The target is a NERD domain-containing protein from Lactobacillus.

Target sequence: MTVLENFINHQADPKLPGFLSNSIKKGYSSFNEFVKREPELQLYESRNVYGYLRHIFIDIILKRDAHNSGIDLKVKTREIPENGYTYLVIEHKNCIITVHKTSLKNSLPAKAVNRTMRSKINNGIPNIDLQLSLFENPPLEKEQIKTGQIYLMVTYGGSHYKLEYVNLGMPNDGVTRWLDIKNITNSLTTTEDVSETEQAQINLEFQNEVKRMLEREKKNGGQI

Starting minibinder sequence: SVDDLSPAERAEYYRPKQNRNILARVLRRLAEASPGGNPELLEFLDELEAETDAEYLARFLRR

Co-folded model of the target and the binder:
């Protein structure tokens, strides 16, 4: 039994895989319905923002579903300093989870500093790089490895408007390969449709997030 | 002038500018469709849209 299989089968809340996969499915559905209703998003050039907007819907729904799931989850929002984009860090038991779109079903997400740093948590396998610089940036030091922690990635994607896969994978230190990966696309869940009231709240959160991003771009000269 | 930018710089100039403008128009439509309106958001969007191309270029060059 792999470390990932042991976590899923014996340590994690049994609802965790279904929560992750269903929240992403709802994010795709909510985004697709939103796009259909927005004339400005029907323009050819608007395709450039689709991935970003879908990411926002997924993050909003993950936070809301986590709050309502009954699973012991801590969901934190982090910001990428260079461009102001946000991403979620989900904590459950001894696990830290981040969520990424990928181009192919079993591919790794693009390399990034935040993912590479967190992948060091999985350095419980031979070749632990003990390169702990005493001069590392203090904010990154707050995420130092705790005893018994693991780092997992949810990856998702598919062609054109359609979600085709959701995986839960354990990357190696450095994010160059999967130590293990499990398809969770069809994990069992109690599925509830997004109500009109819930959709209105999601739309307000979306507006606030996009406004915040535009405010940051205006103030700091960041990029969207 | 934008004409002084290299092809790579021009792409980095236009892509975010176009994306920003798309998002601003989406937010304006949502604010205007809201029953009570959203005057604070509309005011912010008016300020954002008041930025001239020259002002935007100046910010781009300083980043």
């Amino acid at each position: 039994m792999t470390v990932l299989e042991n976590f899923i089968n014996h340590q994690a809340d049994p609802k965790l895989p279904g929560f992750l996969s269903n929240s992403i499915k709802k994010g795709y559905s909510s985004f697709n319905e939103f796009v259909k209703r927005e004339p400005e998003l029907q323009l050819y050039e608007s395709r450039n923002v689709y991935g970003y907007l879908r990411h926002i819907f997924i993050d909003i729904i993950l936070k809301r579903d986590a709050h309502n799931s009954g699973i012991d989850l801590k969901v934190k929002t982090r910001e990428i300093p260079e461009n102001g984009y946000t991403y979620l860090v989900i904590e459950h038991k001894n696990c830290i989870i981040t969520v990424h779109k990928t181009s192919l079903k079993n591919s790794l997400p693009a390399k990034a500093v935040n993912r590479t740093m967190r992948s060091k948590i999985n350095n419980g396998i031979p070749n632990i790089d003990l390169q702990l610089s005493l001069f590392e940036n203090p904010p990154l030091e707050k995420e130092q490895i705790k005893t018994g922690q693991i780092y997992l990635m949810v990856t998702y994607g598919g062609s054109h408007y359609k979600l085709e896969y959701v995986n839960l994978g354990m990357p190696n230190d450095g994010v160059t390969r999967w130590l293990d990966i499990k398809n969770i696309t069809n994990s069992l869940t109690t599925t509830e449709d997004v109500s009109e009231t819930e959709q209105a709240q999601i739309n307000l959160e979306f507006q606030n997030e996009v406004k915040r991003m535009l405010e940051r771009e205006k103030k700091n000269g960041g990029q969207i | 002038s934008v004409d002084d930018l290299s092809p790579a710089e021009r792409a980095e100039y236009y892509r975010p500018k176009q994306n920003r403008n798309i998002l601003a128009r989406v937010l304006r439509r949502l604010a205007e469709a809201s029953p009570g309106g959203n005057p604070e958001l509309l005011e912010f969007l008016d300020e954002l849209e008041a930025e001239t191309d020259a002002e935007y270029l100046a910010r781009f060059l300083r980043r």

Every structure and effect on binding reported here is computed, not measured.

## Variant 1: Asn19Asp, Arg59Leu

The binder's Asn19, in helix 1, rests against target Val49. Its Arg59, in helix 3, forms a salt bridge with target Glu217 and hydrogen-bonds to that residue's backbone. Relative to the starting design, the edits make the predicted interaction much weaker.

The variant cannot be placed reliably on the target. Leucine cannot replace arginine's polar bonds, and a charge beside Val49 may be costly, so either edit could be responsible.

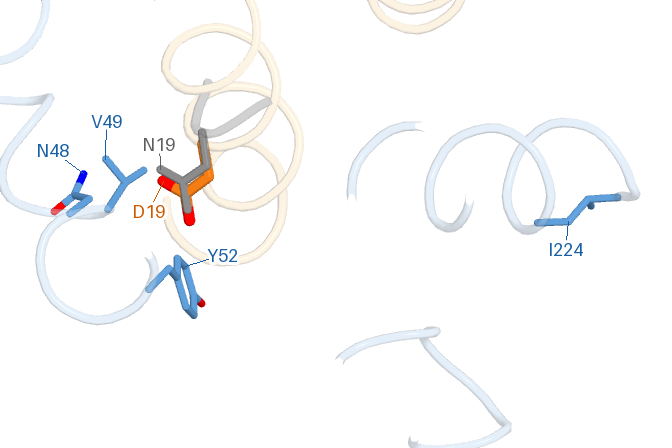
Asn19Asp near target Val49 and Ile224, with the old side chain gray, the new one orange and target residues blue. Here and below, any dashes link polar atoms that lie close in one sampled model; the discussion ignores those that don't recur across predictions.

## Variant 2: Ser34Gln, Leu48Phe

Binder Ser34 sits in a loop without a lasting partner, while Leu48, in helix 2, lies against target Leu214 and Lys218. This variant improves predicted binding, and both edits carry forward.

Phe48 keeps the same partners, Gln34 grazes target Gln207, and binder Arg20 gains a salt bridge to target Glu217. The ring may cover Leu214 and the hydrocarbon stem of Lys218 more fully, though its contribution is not isolated.

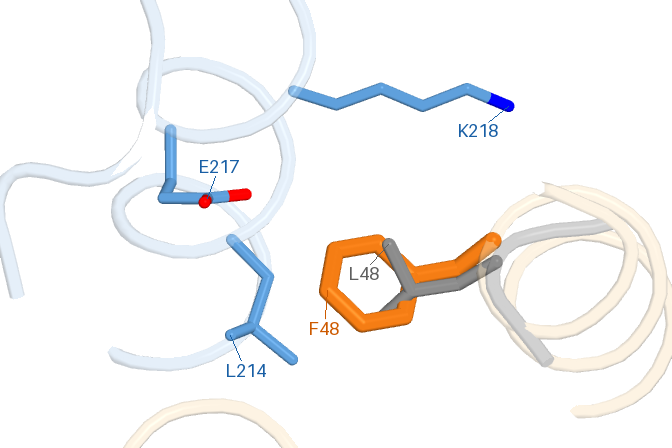
Leu48Phe beside target Leu214, Glu217 and Lys218.

## Variant 3: Ile22Val, Tyr56Ser

In binder helix 1, Ile22 contacts target Glu45 and Ser46; in helix 3, Tyr56 brushes target Glu217. With these edits, the binder likely ranks far below the best design so far.

Val22 meets target Ser46 and Val49 but misses Glu45, and Ser56 has no stable contact. Binder Gln18 also leaves Glu45, while Arg59 trades target Lys218 for Gly221. Shorter side chains may loosen both regions.

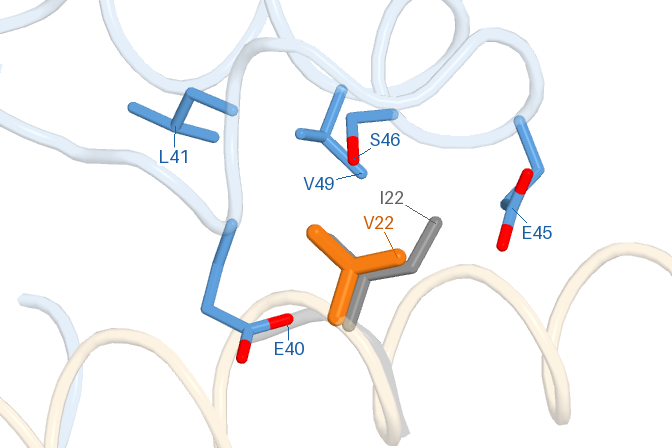
Ile22Val among target Glu45, Ser46 and Val49.

## Variant 4: Arg20Tyr

Binder Arg20, in helix 1, lies against target Glu217 and forms a salt bridge with it. Bottom line on Arg20Tyr: much poorer predicted binding.

Tyrosine hydrogen-bonds to Glu217 and also reaches target Met213, Leu214, Gly222 and Ile224. However, binder Gln18 loses target Glu45, and binder Leu23 loses Ile224. The broader contact probably fails to compensate for removing a positive charge and disturbing neighboring packing.

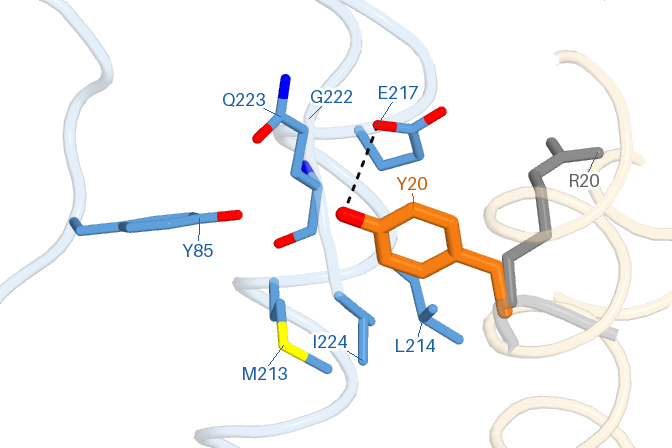
Arg20Tyr with target Met213, Leu214, Glu217 and Ile224.

## Variant 5: Leu23Pro, Ala31Leu, Phe44Tyr, Phe48Trp

In binder helix 1, Leu23 nestles among target Val49, Leu53, Val210, Leu214 and Ile224, and Ala31 skims Gln207. In helix 2, Phe44 covers target Lys211, Leu214 and Glu215, and Phe48 covers Leu214 and Lys218. Relative to the best design so far, the edits make the modelled interaction much weaker.

No dependable arrangement of the complex emerges. Proline is the leading suspect, since it disrupts helical hydrogen bonding at a central hydrophobic position, but the other edits all add bulk and could contribute.

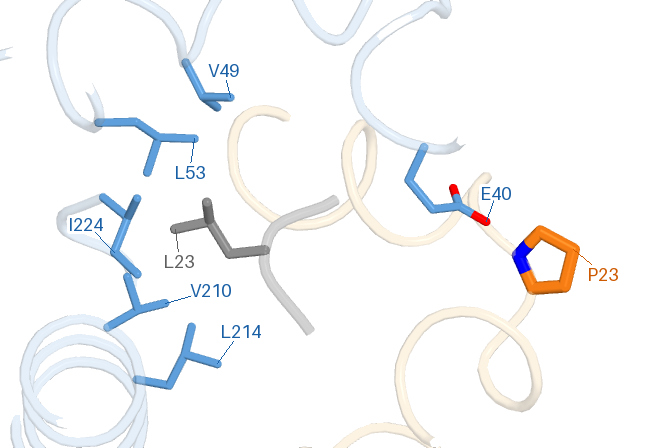
Leu23Pro, overlaid on the earlier design's placement, near target Val49, Leu53, Val210 and Leu214.

## Variant 6: Leu41Val

Binder Leu41, in helix 2, leans on target Lys211. What this variant does to predicted binding is improve it, so Val41 carries forward.

Valine makes only light contact with Lys211. Binder Asn38 gains a hydrogen bond to target Gln207, while binder Leu23 loses target Val210. The smaller side chain may let the adjacent loop settle against Gln207, which would make the benefit indirect.

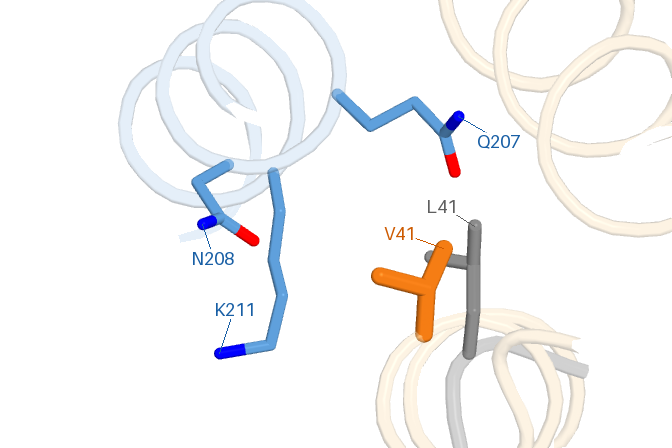
Binder edit Leu41Val near target Gln207, Asn208 and Lys211.

## Variant 7: Ile22Tyr, Val26Ser

Along binder helix 1, Ile22 touches target Glu45 and Ser46, and Val26 sits on target Phe34 and Leu41. With this pair, the binder is predicted to rank far below the best design so far.

Tyr22 contacts target Glu40 and Ser46, while Ser26 only skirts Glu38 and Glu40. Binder Gln18, Leu23 and Arg29 each lose packing, although Gln34 and Val41 gain some. A small polar serine probably serves the hydrophobic patch poorly, but the tyrosine may also hurt.

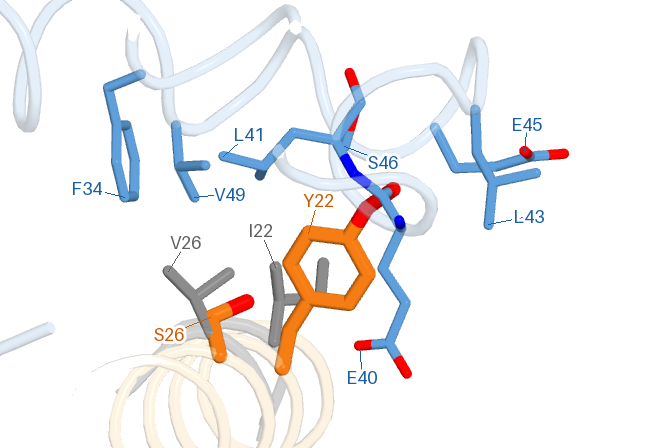
Ile22Tyr and Val26Ser facing target Phe34, Glu40, Leu41 and Ser46.

## Variant 8: Arg29Phe, Gln34Asp, Glu47Lys, Arg59Gln

Binder Arg29, in helix 1, forms a salt bridge with target Glu38 and touches Pro39, while loop residue Gln34 hydrogen-bonds to target Gln207. Binder Glu47, in helix 2, grazes target Lys218, and Arg59 bonds with target Glu217 and Lys218. Bottom line on these edits: far poorer computed binding.

The binder's position becomes uncertain. Removing two arginines that pair with target glutamates is a plausible cause, though the edits cannot be separated.

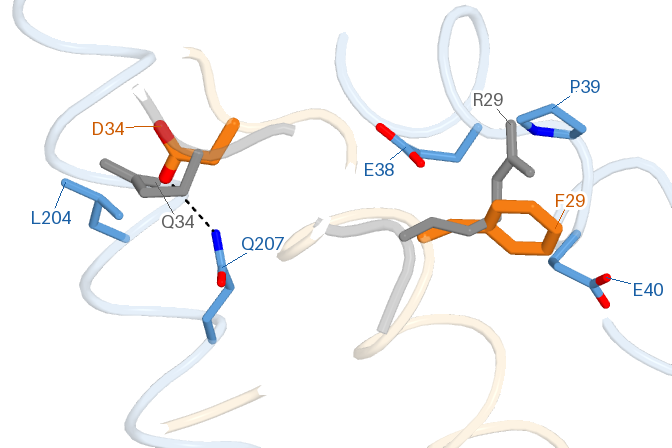
Arg29Phe and Gln34Asp with target Glu38, Pro39, Leu204 and Gln207.

## Variant 9: Arg20Tyr, Ile22Ser, Leu30Thr, Leu45Tyr

In binder helix 1, Arg20 pairs with target Glu217, Ile22 meets target Glu45 and Ser46, and Leu30 rests on target Phe34, Phe206 and Gln207. Leu45, in helix 2, just reaches target Leu214. Relative to the best design so far, the edits make the predicted interaction far weaker.

The complex is too uncertain for contacts to be read. Arg20Tyr is already unfavorable alone, and polar replacements at 22 and 30 probably remove useful hydrophobic surface too.

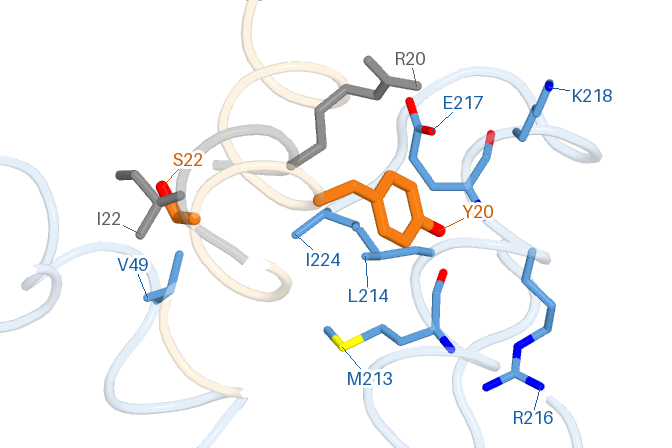
Arg20Tyr and Ile22Ser, superimposed on the earlier design's placement, near target Val49, Leu214 and Glu217.

## Variant 10: Ile22His, Glu47Gln

Binder Ile22 lies against target Glu45 and Ser46, and binder Glu47 lightly touches target Lys218. The expected effect of this variant is to reduce binding relative to the best design so far.

His22 makes only glancing contact with target Glu40, Leu43 and Ser46, while Gln47 gains a backbone hydrogen bond with Lys218. Binder Gln18 and Leu23 lose target Glu45 and Leu214, respectively. A flat, polar ring may seat helix 1 less well than isoleucine.

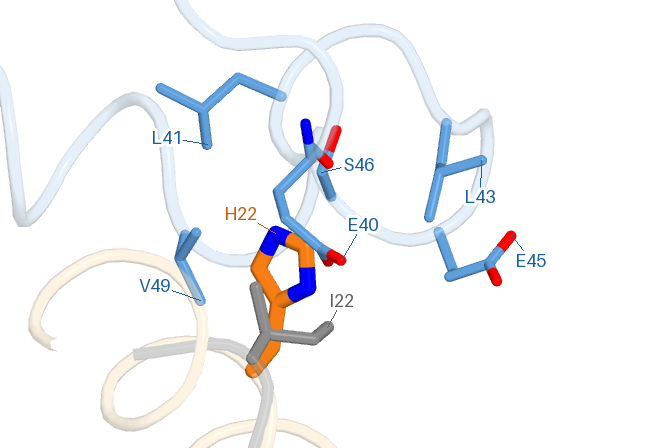
Ile22His near target Glu40, Leu43, Glu45 and Ser46.

## Variant 11: Ile22Met, Tyr56Asn

Binder Ile22 contacts target Glu45 and Ser46, and Tyr56 sits at the edge of target Glu217 and Gly222. With these edits, the binder likely ranks far below the best design so far.

The binder shifts on the target: Met22 meets target Glu40 and Leu41, and Asn56 has no lasting partner. Binder Val2 and Asp3 pick up contacts elsewhere, but Gln18 loses target Glu45 and Leu23 loses target Val49 and Leu214. Hydrophobicity alone may be insufficient at 22, although losing Tyr56, as in variant 3, could also explain the drop.

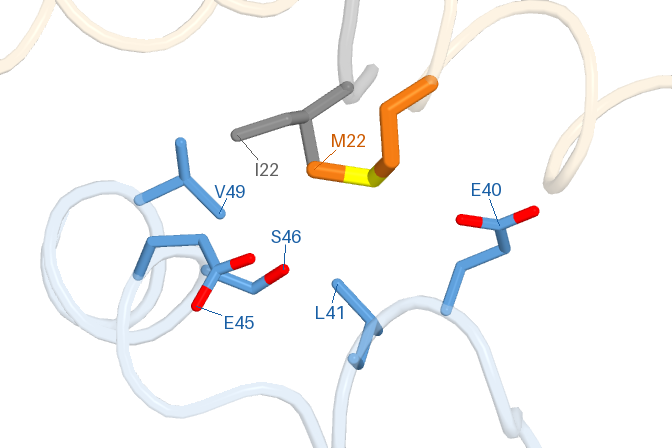
Ile22Met beside target Glu40, Leu41, Glu45 and Ser46.

## Variant 12: Val26Ile, Arg29Leu

Binder Val26 rests on target Phe34 and Leu41, while Arg29 pairs with target Glu38 and touches Pro39. Bottom line on this pair: poorer predicted binding.

Ile26 keeps valine's partners, whereas Leu29 lies against target Glu40 and the salt bridge is gone. Losing a positive charge at this acidic edge seems the likelier cause.

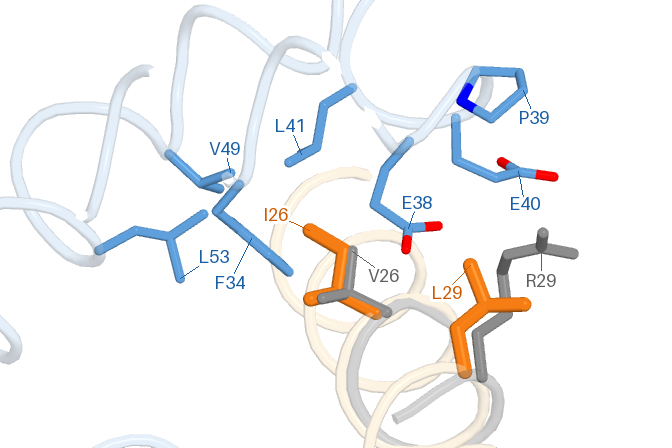
Val26Ile and Arg29Leu with target Phe34, Glu38, Glu40 and Leu41.

## Variant 13: Leu27Phe, Glu51Val

Binder Leu27, in helix 1, fits among target Gln207, Val210 and Lys211; Glu51, in a binder loop, has no consistent target contact. Relative to the best design so far, the edits make the computed interaction much weaker.

No trustworthy placement results. Phenylalanine may be too bulky against the target helix, though an indirect effect of Val51 cannot be excluded.

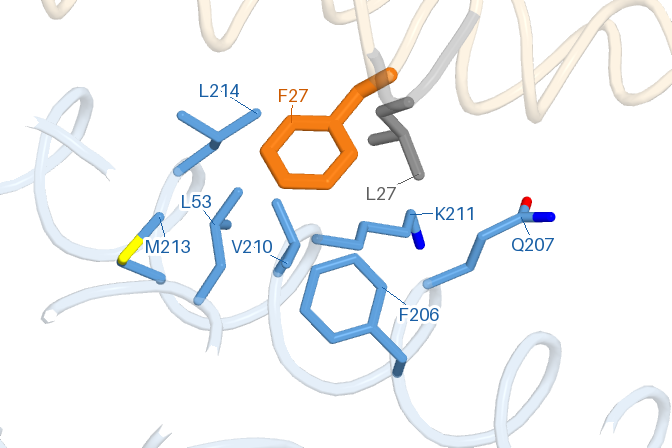
Leu27Phe near target Gln207, Val210 and Lys211.

## Variant 14: Pro16Ala, Gln18Arg, Gln34Ser, Phe48Leu

In binder helix 1, Pro16 touches target Gly222 and Gln18 touches target Glu45. Binder Gln34 hydrogen-bonds to target Gln207, and Phe48 covers target Leu214 and Lys218. This variant sharply reduces predicted binding compared with the best design so far.

Ala16 loses contact, Arg18 meets target Glu45 and Asn48, and Ser34 retains the hydrogen bond. Leu48 no longer reaches Lys218. Binder Arg15 and Val41 gain contacts, but Arg20 loses its salt bridge and Arg59 its bond to the Lys218 backbone. This partly mirrors variant 2, suggesting that Phe48 supports the region, although Arg18 may also matter.

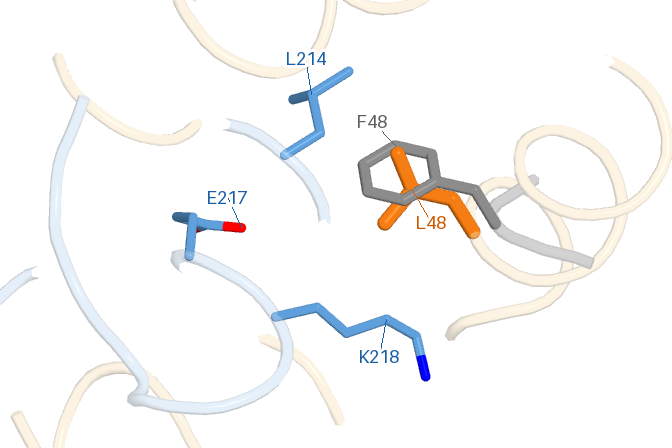
Phe48Leu beside target Leu214, Glu217 and Lys218.

## Variant 15: Pro16Ala, Arg20Lys, Val26Leu, Leu61Ala

Binder Pro16 touches target Gly222, Arg20 pairs with target Glu217, and Val26 sits on target Phe34 and Leu41. Leu61, in binder helix 3, has no persistent target partner. With these edits, the binder likely ranks above the best design so far, and all four carry forward.

Leu26 keeps both partners and adds target Glu38, while binder Gln34 gains target Leu204. Ala16 and Lys20 make only light contacts, with no salt bridge at 20, and Ala61 stays uninvolved. Binder Arg59 loses its bond to the backbone of target Lys218. Fuller packing by Leu26 may outweigh these losses, but no edit is isolated.

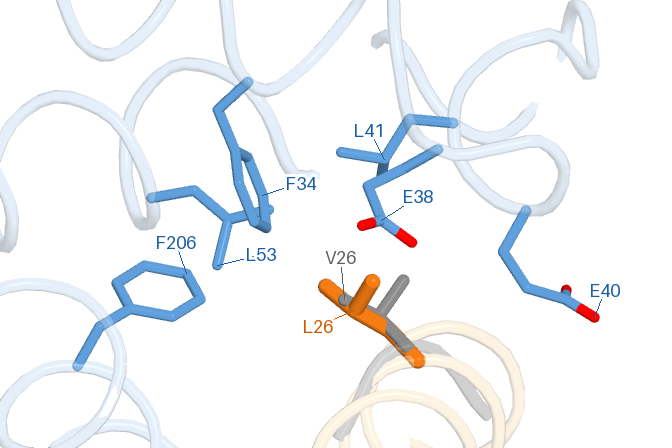
Val26Leu among target Phe34, Glu38 and Leu41.

## Final design

Variant 15 is the overall best, with a confidently modelled interface and far better predicted binding than the start. It carries Pro16Ala, Arg20Lys, Val26Leu, Ser34Gln, Leu41Val, Leu48Phe and Leu61Ala.

Final sequence: SVDDLSPAERAEYYRAKQNKNILARLLRRLAEAQPGGNPEVLEFLDEFEAETDAEYLARFARR

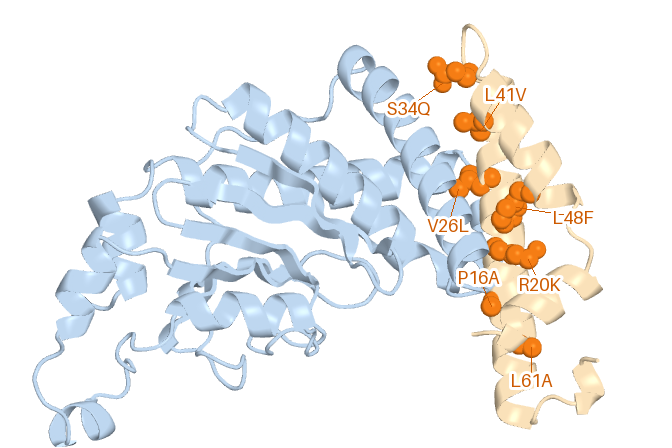
The final complex, with the target pale blue, the binder pale orange and side chains that differ from the start as orange spheres.

## What the predictions favor

The predictions favor an aliphatic face on binder helix 1. Leu23 meets target Val49, Leu53, Leu214 and Ile224; Leu26 and Leu30 share target Phe34; and Leu27 fits against target Val210. Ile22 and Gln18 cover target Glu45, and every variant replacing Ile22 fares worse, though always with other edits present. On helix 2, the favored design has phenylalanines at 44 and 48 over target Leu214, and the smaller valine at 41.

Around this core, the predictions favor positive charges facing glutamates: binder Arg25, Arg29 and Arg59 pair with target Glu40, Glu38 and Glu217, respectively. The binder's loop amides, Gln34 and Asn38, hydrogen-bond to target Gln207. Position 20 accommodates arginine or lysine, and its salt bridge appears dispensable.

The clearest thing to avoid is tyrosine at 20, despite its extra contacts. Combined edits also argue, less directly, against proline at 23, small polar residues at 26 or 30, an aromatic ring at 27, and removing Arg29, Tyr56 or Arg59.